The starting design is an 85-residue helical minibinder that sits against a DUF2635 domain-containing protein from Pseudomonadota, meeting it with helices 3 and 4 and the loop between them.

Target sequence: MAKTMYVKPGEGRVVPDPERGDELPANGRTVPRNVYWRRRVAALDVIECDPPAVVPAAASVVTPAKTVTPVTGDTDNKGAQ

Starting design: PSLEELVERYLREPGERRRLRRIIRRNLRRIGGSSRTYRRMLRIIRRNLRLYARGLATAAMVVDTIEMRFSILASRYEARRRRNQ

The two are predicted to dock like this:
Amino acid sequence: MAKTMYVKPGEGRVVPDPERGDELPANGRTVPRNVYWRRRVAALDVIECDPPAVVPAAASVVTPAKTVTPVTGDTDNKGAQ
Amino acid sequence: PSLEELVERYLREPGERRRLRRIIRRNLRRIGGSSRTYRRMLRIIRRNLRLYARGLATAAMVVDTIEMRFSILASRYEARRRRNQ
Repeated sequence: MAKTMYVKPGEGRVVPDPERGDELPANGRTVPRNVYWRRRVAALDVIECDPPAVVPAAASVVTPAKTVTPVTGDTDNKGAQ
Repeated sequence: PSLEELVERYLREPGERRRLRRIIRRNLRRIGGSSRTYRRMLRIIRRNLRLYARGLATAAMVVDTIEMRFSILASRYEARRRRNQ
């Protein structure tokens, strides 16, 4: 599993690098594959440029499973107080 | 409200600024942060909100930057505690 990826900023973006305390240069930088950088790729704020020969097939964008909030717990109705 | 909404309100409304500052200070104290670390965090937040106002960063980008900064600081303080044991 790759621990890093190479990314460059998307067009019209200045992308902070919070680990280094600067911004991503225009020609890109190797960054860790953490939640921050993965979100930047998913939002198209950066463009991932990994070597294709060893990279596992990219998974489909995983839709965040927003858990459906149960709409009613009601063994005890509001009038029971 | 979401952290994104609080950050956006931080620019516009003084009351939300106080709430955001309190949340940041509480979380920094929890990980062992100092007053200097708190002020530095506010500087980082202000810079990123300025990028947002110029259309160069999104609100999600600003929120994620703040969260990542907290995560980095928490990791640094944890590693320091281990070395001091």

The binder's loop pairs with the backbone of target Val14, while helix 4 lies across the target's Pro16, Pro18 and Tyr36 and forms salt bridges with its Arg39 and Arg40. All structures, and the effect of every mutation, come from computational prediction rather than measurement.

T65I changes a helix 4 threonine that only grazes target Pro16, Pro18 and Tyr36. The mutant comes out behind the starting design in the prediction. It cannot be placed reliably on the target, perhaps because isoleucine is too bulky for the space between these rings.

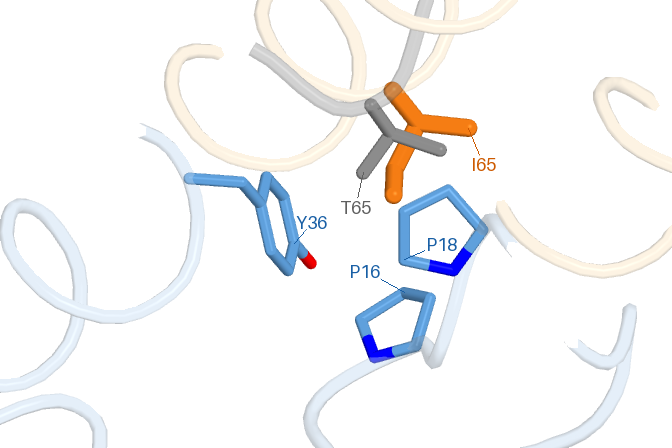
T65I beside target Pro16, Pro18 and Tyr36, with the old side chain gray, the new one orange and target residues blue. These views use one predicted model apiece and draw its polar contacts as dashes; the description keeps to bonds found in a majority of the models.

E67R reverses the charge of a helix 4 glutamate that pairs with target Arg39. Predicted affinity is about the same, and the mutation is not kept. The new arginine sits near target Arg39, and binder Met61 and Met68 each lose some packing. The original salt bridge appears dispensable.

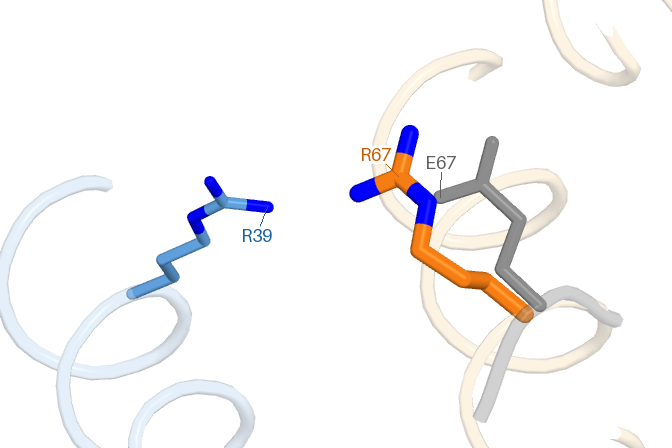
E67R near target Arg39, with the old binder laid onto the new pose.

L28V in helix 2 and S71E in helix 4 together replace residues with no steady target contact. The modelled interaction gets much stronger, and this mutant becomes the running best. Neither new residue makes steady contact either. Binder Glu67 loses its salt bridge and binder Arg19 approaches the likewise positive target Arg39. These contacts do not explain the gain, and neither mutation can be credited alone.

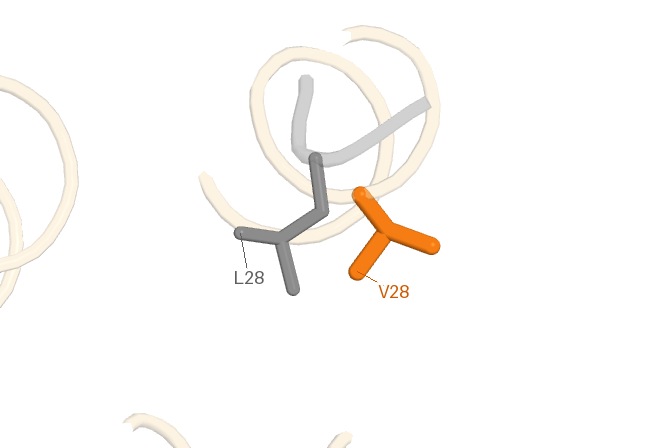
L28V, with the old binder laid onto the new pose and no target residue close enough to draw.

L51E puts a charge in place of the helix 3 leucine resting on target Val14. Predicted affinity falls sharply. The glutamate finds no steady partner, and despite gains at binder Thr65 and Glu67, the hydrogen bonds to the backbones of target Val14 and Pro18 disappear. A carboxylate beside this nonpolar patch may disturb the neighbouring loop.

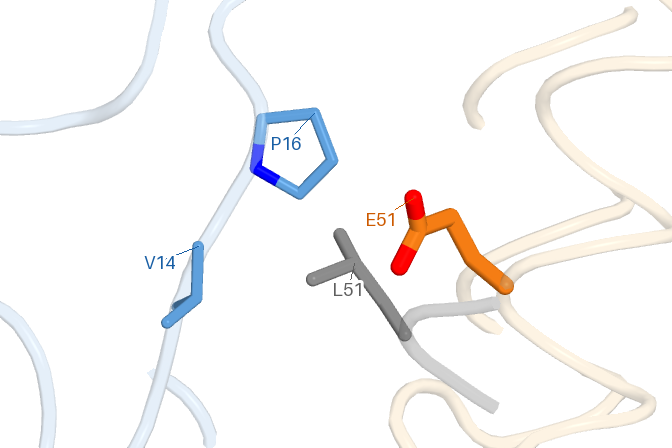
L51E beside target Val14 and Pro16.

N48L replaces a helix 3 asparagine that brushes target Pro16. In the prediction, this mutant comes out behind the running best. Leucine does pack against the proline, but binder Met68 loses target Tyr36, so one contact may come at the cost of a more useful one.

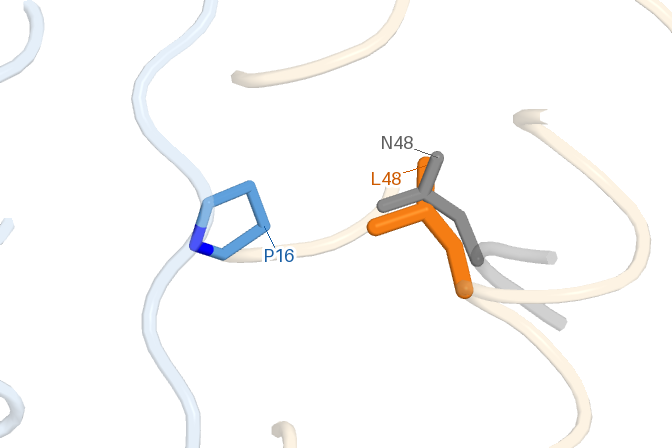
N48L next to target Pro16.

L56R alters the binder loop residue that lies against target Val14 and shares a backbone hydrogen bond with it. The modelled interaction gets much weaker. Arginine keeps both contacts and adds a hydrogen bond to the backbone of target Gly12, so the contacts do not explain the loss. Its charge may be unwelcome near target Arg13.

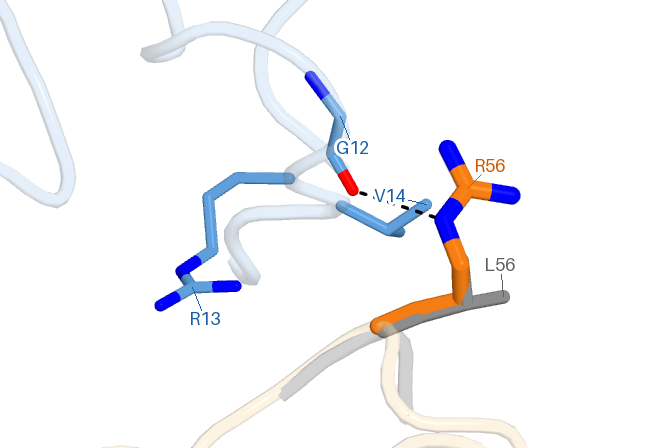
L56R with target Gly12, Arg13 and Val14, the old binder laid onto the new pose.

T65S removes a methyl group from the threonine, which in the running best touches target Pro16 and hydrogen-bonds to target Tyr36. Predicted affinity rises, and the mutation is carried forward. Serine fits against both rings without that hydrogen bond, while binder Leu51 reaches target Pro16 and binder Arg47 bonds to the backbone of target Gly21. Given the isoleucine result, a smaller side chain probably lets the surfaces settle closer.

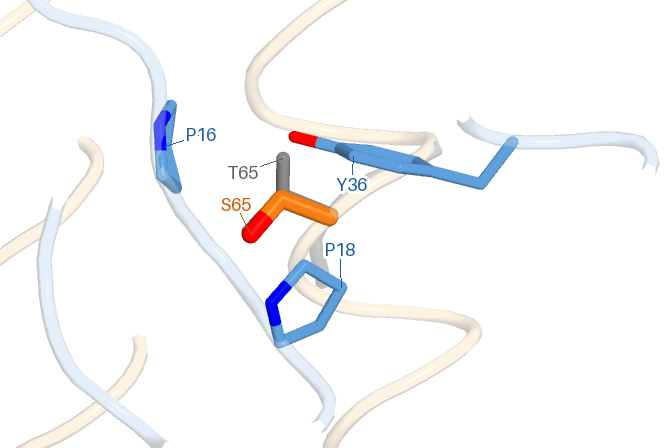
T65S among target Pro16, Pro18 and Tyr36.

M61F swaps the helix 4 methionine nestled among target Val15, Pro16, Arg40 and Asp45 for an aromatic residue. The prediction puts this mutant far behind. No dependable pose emerges, suggesting that a rigid ring cannot follow the path of the flexible methionine.

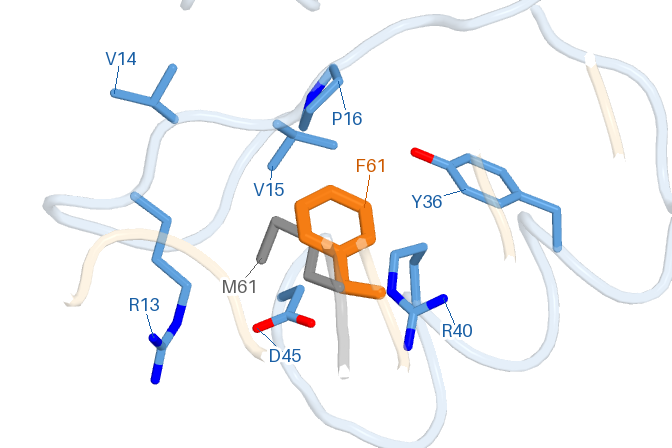
M61F amid target Val15, Pro16, Tyr36, Arg40 and Asp45.

L51V shortens the binder leucine that now touches both target Val14 and Pro16. There is a large fall in predicted affinity. Valine retains only the Val14 contact, but the cause could instead be its branching close to the backbone, which suits a helix poorly.

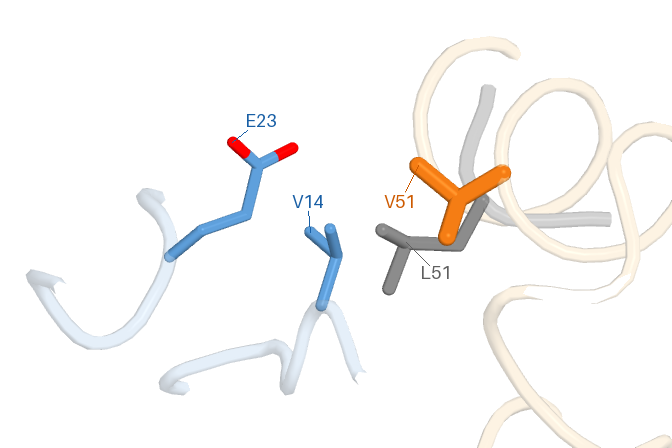
L51V with target Val14 and Glu23, the old binder laid onto the new pose.

D64I and S65L make adjacent helix 4 positions hydrophobic. The aspartate forms salt bridges with target Arg39 and Arg40 and leans on target Tyr36, while the serine touches target Pro16 and Tyr36. The modelled interaction becomes far weaker, with no reliable placement of the binder. Lost charge pairing and crowding are both plausible, and this mutant cannot separate them.

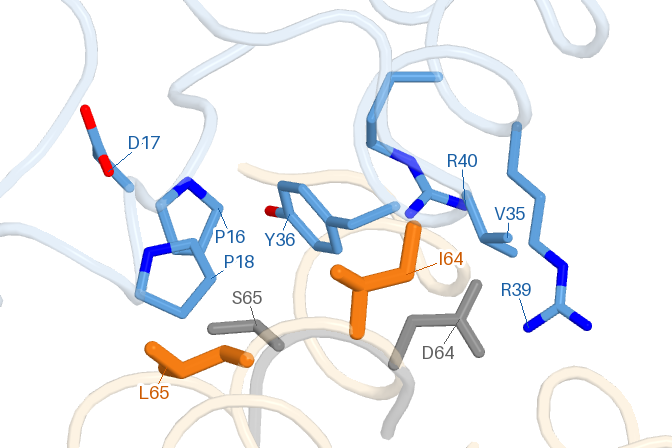
D64I and S65L laid onto the earlier pose, near target Pro16, Pro18, Tyr36, Arg39 and Arg40.

M61L puts a branched side chain of similar size where methionine meets target Val15, Pro16, Arg40 and Asp45. Predicted affinity falls steeply. Leucine trades target Asp45 for Tyr36 and, among other shifts, binder Met68 leaves target Glu19. Taken with phenylalanine, this suggests that the site needs a slender, unbranched chain.

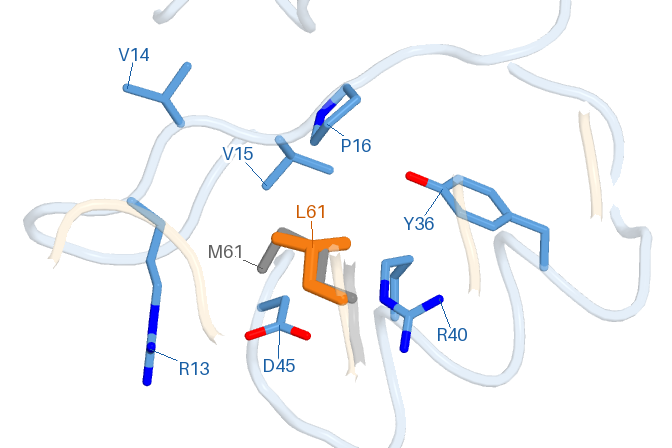
M61L amid target Val15, Pro16, Tyr36, Arg40 and Asp45.

L56Q gives a neutral, polar side chain to the loop position that packs and pairs backbones with target Val14. The mutant comes out ahead in the prediction and becomes the running best. Both contacts persist, leaving the gain unexplained, though glutamine may suit a partly exposed edge without bringing arginine's charge.

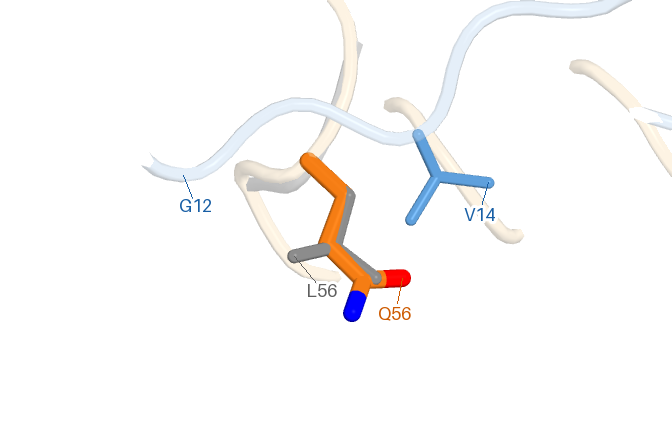
L56Q beside target Gly12 and Val14.

D64E lengthens the binder aspartate that bridges target Arg39 and Arg40 and rests against target Tyr36 and Arg40. The modelled interaction weakens greatly. Glutamate keeps both salt bridges and the tyrosine contact but no longer packs against Arg40. Charge alone seems insufficient, and the shorter reach of aspartate probably matters.

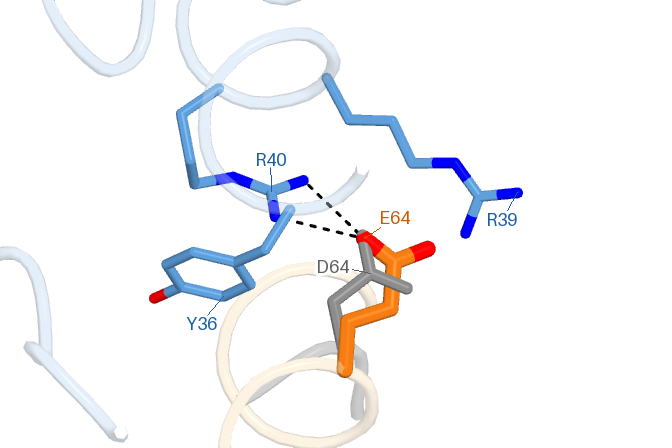
D64E facing target Tyr36, Arg39 and Arg40.

M68L changes the helix 4 methionine lying across target Pro18, Glu19 and Tyr36. Predicted affinity holds roughly level, and methionine stays. Leucine reaches the same residues, so this site appears less particular about shape than binder position 61.

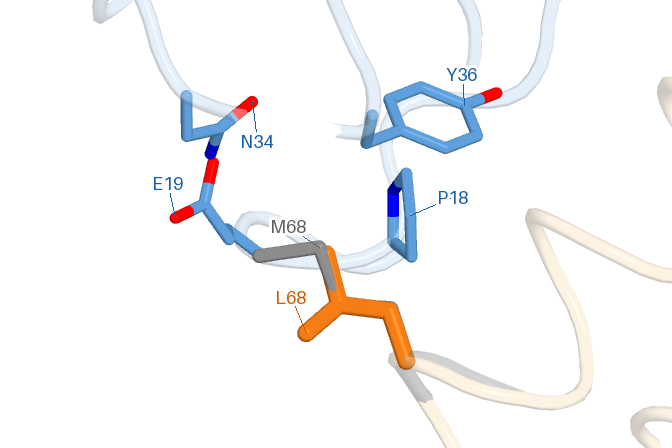
M68L with target Pro18, Glu19, Asn34 and Tyr36.

L51A trims the leucine touching target Val14 and Pro16 to a methyl group. The prediction has the mutant about even with the running best, which keeps leucine. Alanine makes no steady target contact, so the packing here seems optional. The glutamate and valine losses more likely reflect the charge or branching they introduce.

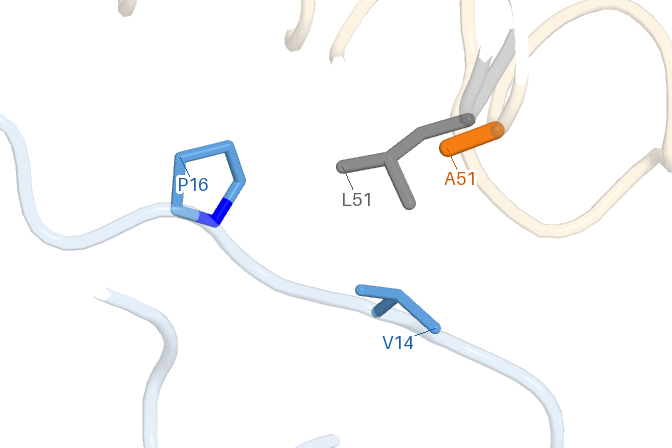
L51A beside target Val14 and Pro16.

Q56L and R69M restore leucine at the loop position paired with target Val14 and replace the helix 4 arginine that touches target Pro18 and hydrogen-bonds to its backbone. Predicted affinity falls. Leucine keeps the loop contacts, while methionine meets the proline without the hydrogen bond, and binder Leu51 and Met68 lose some packing. Undoing L56Q could account for the fall, so the cost of R69M is uncertain.

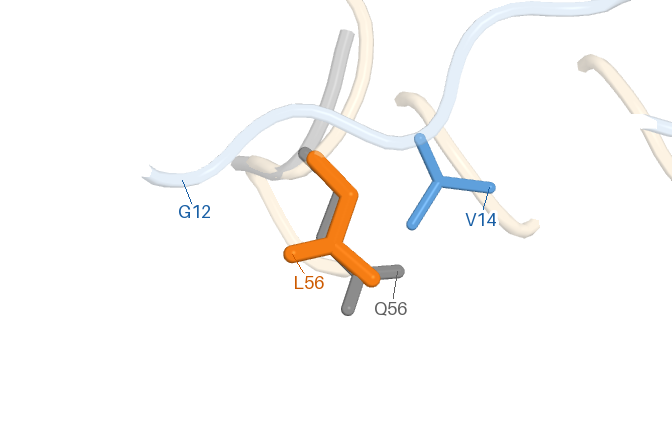
Q56L beside target Gly12 and Val14.

The best design overall carries L28V, L56Q, T65S and S71E. It comes out far ahead of the start in the prediction, with a confidently modelled interface.

Final design: PSLEELVERYLREPGERRRLRRIIRRNVRRIGGSSRTYRRMLRIIRRNLRLYARGQATAAMVVDSIEMRFEILASRYEARRRRNQ

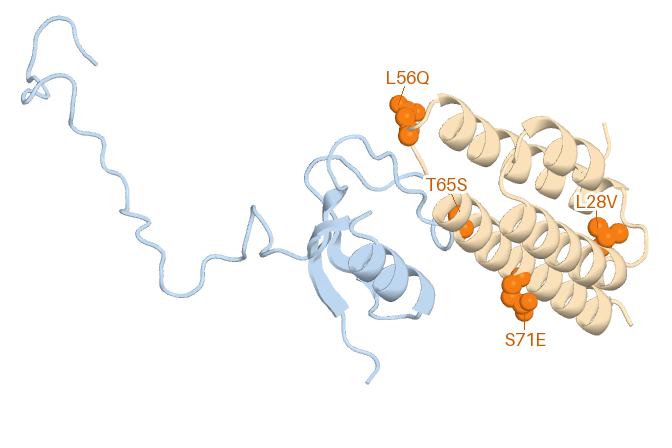
The final complex, with the target pale blue, the binder pale orange and side chains that differ from the start as orange spheres.

Against this target, the predictions favor a closely fitted helix 4: flexible methionine at binder position 61 against target Val15 and Pro16, short aspartate at 64 pairing with target Arg39 and Arg40, and small serine at 65 against target Pro16 and Tyr36. Binder position 56 pairs with the backbone of target Val14 and does best with neutral, polar glutamine. Binder Val28 and Glu71 are favored as a pair, for reasons the contacts do not reveal.

There is more freedom elsewhere on the binder, with leucine or alanine at 51, either charge at 67, and methionine or leucine at 68. The predictions argue against rings or branching at 61, extra length at 64, bulk at 65, arginine at 56, and glutamate or valine at 51.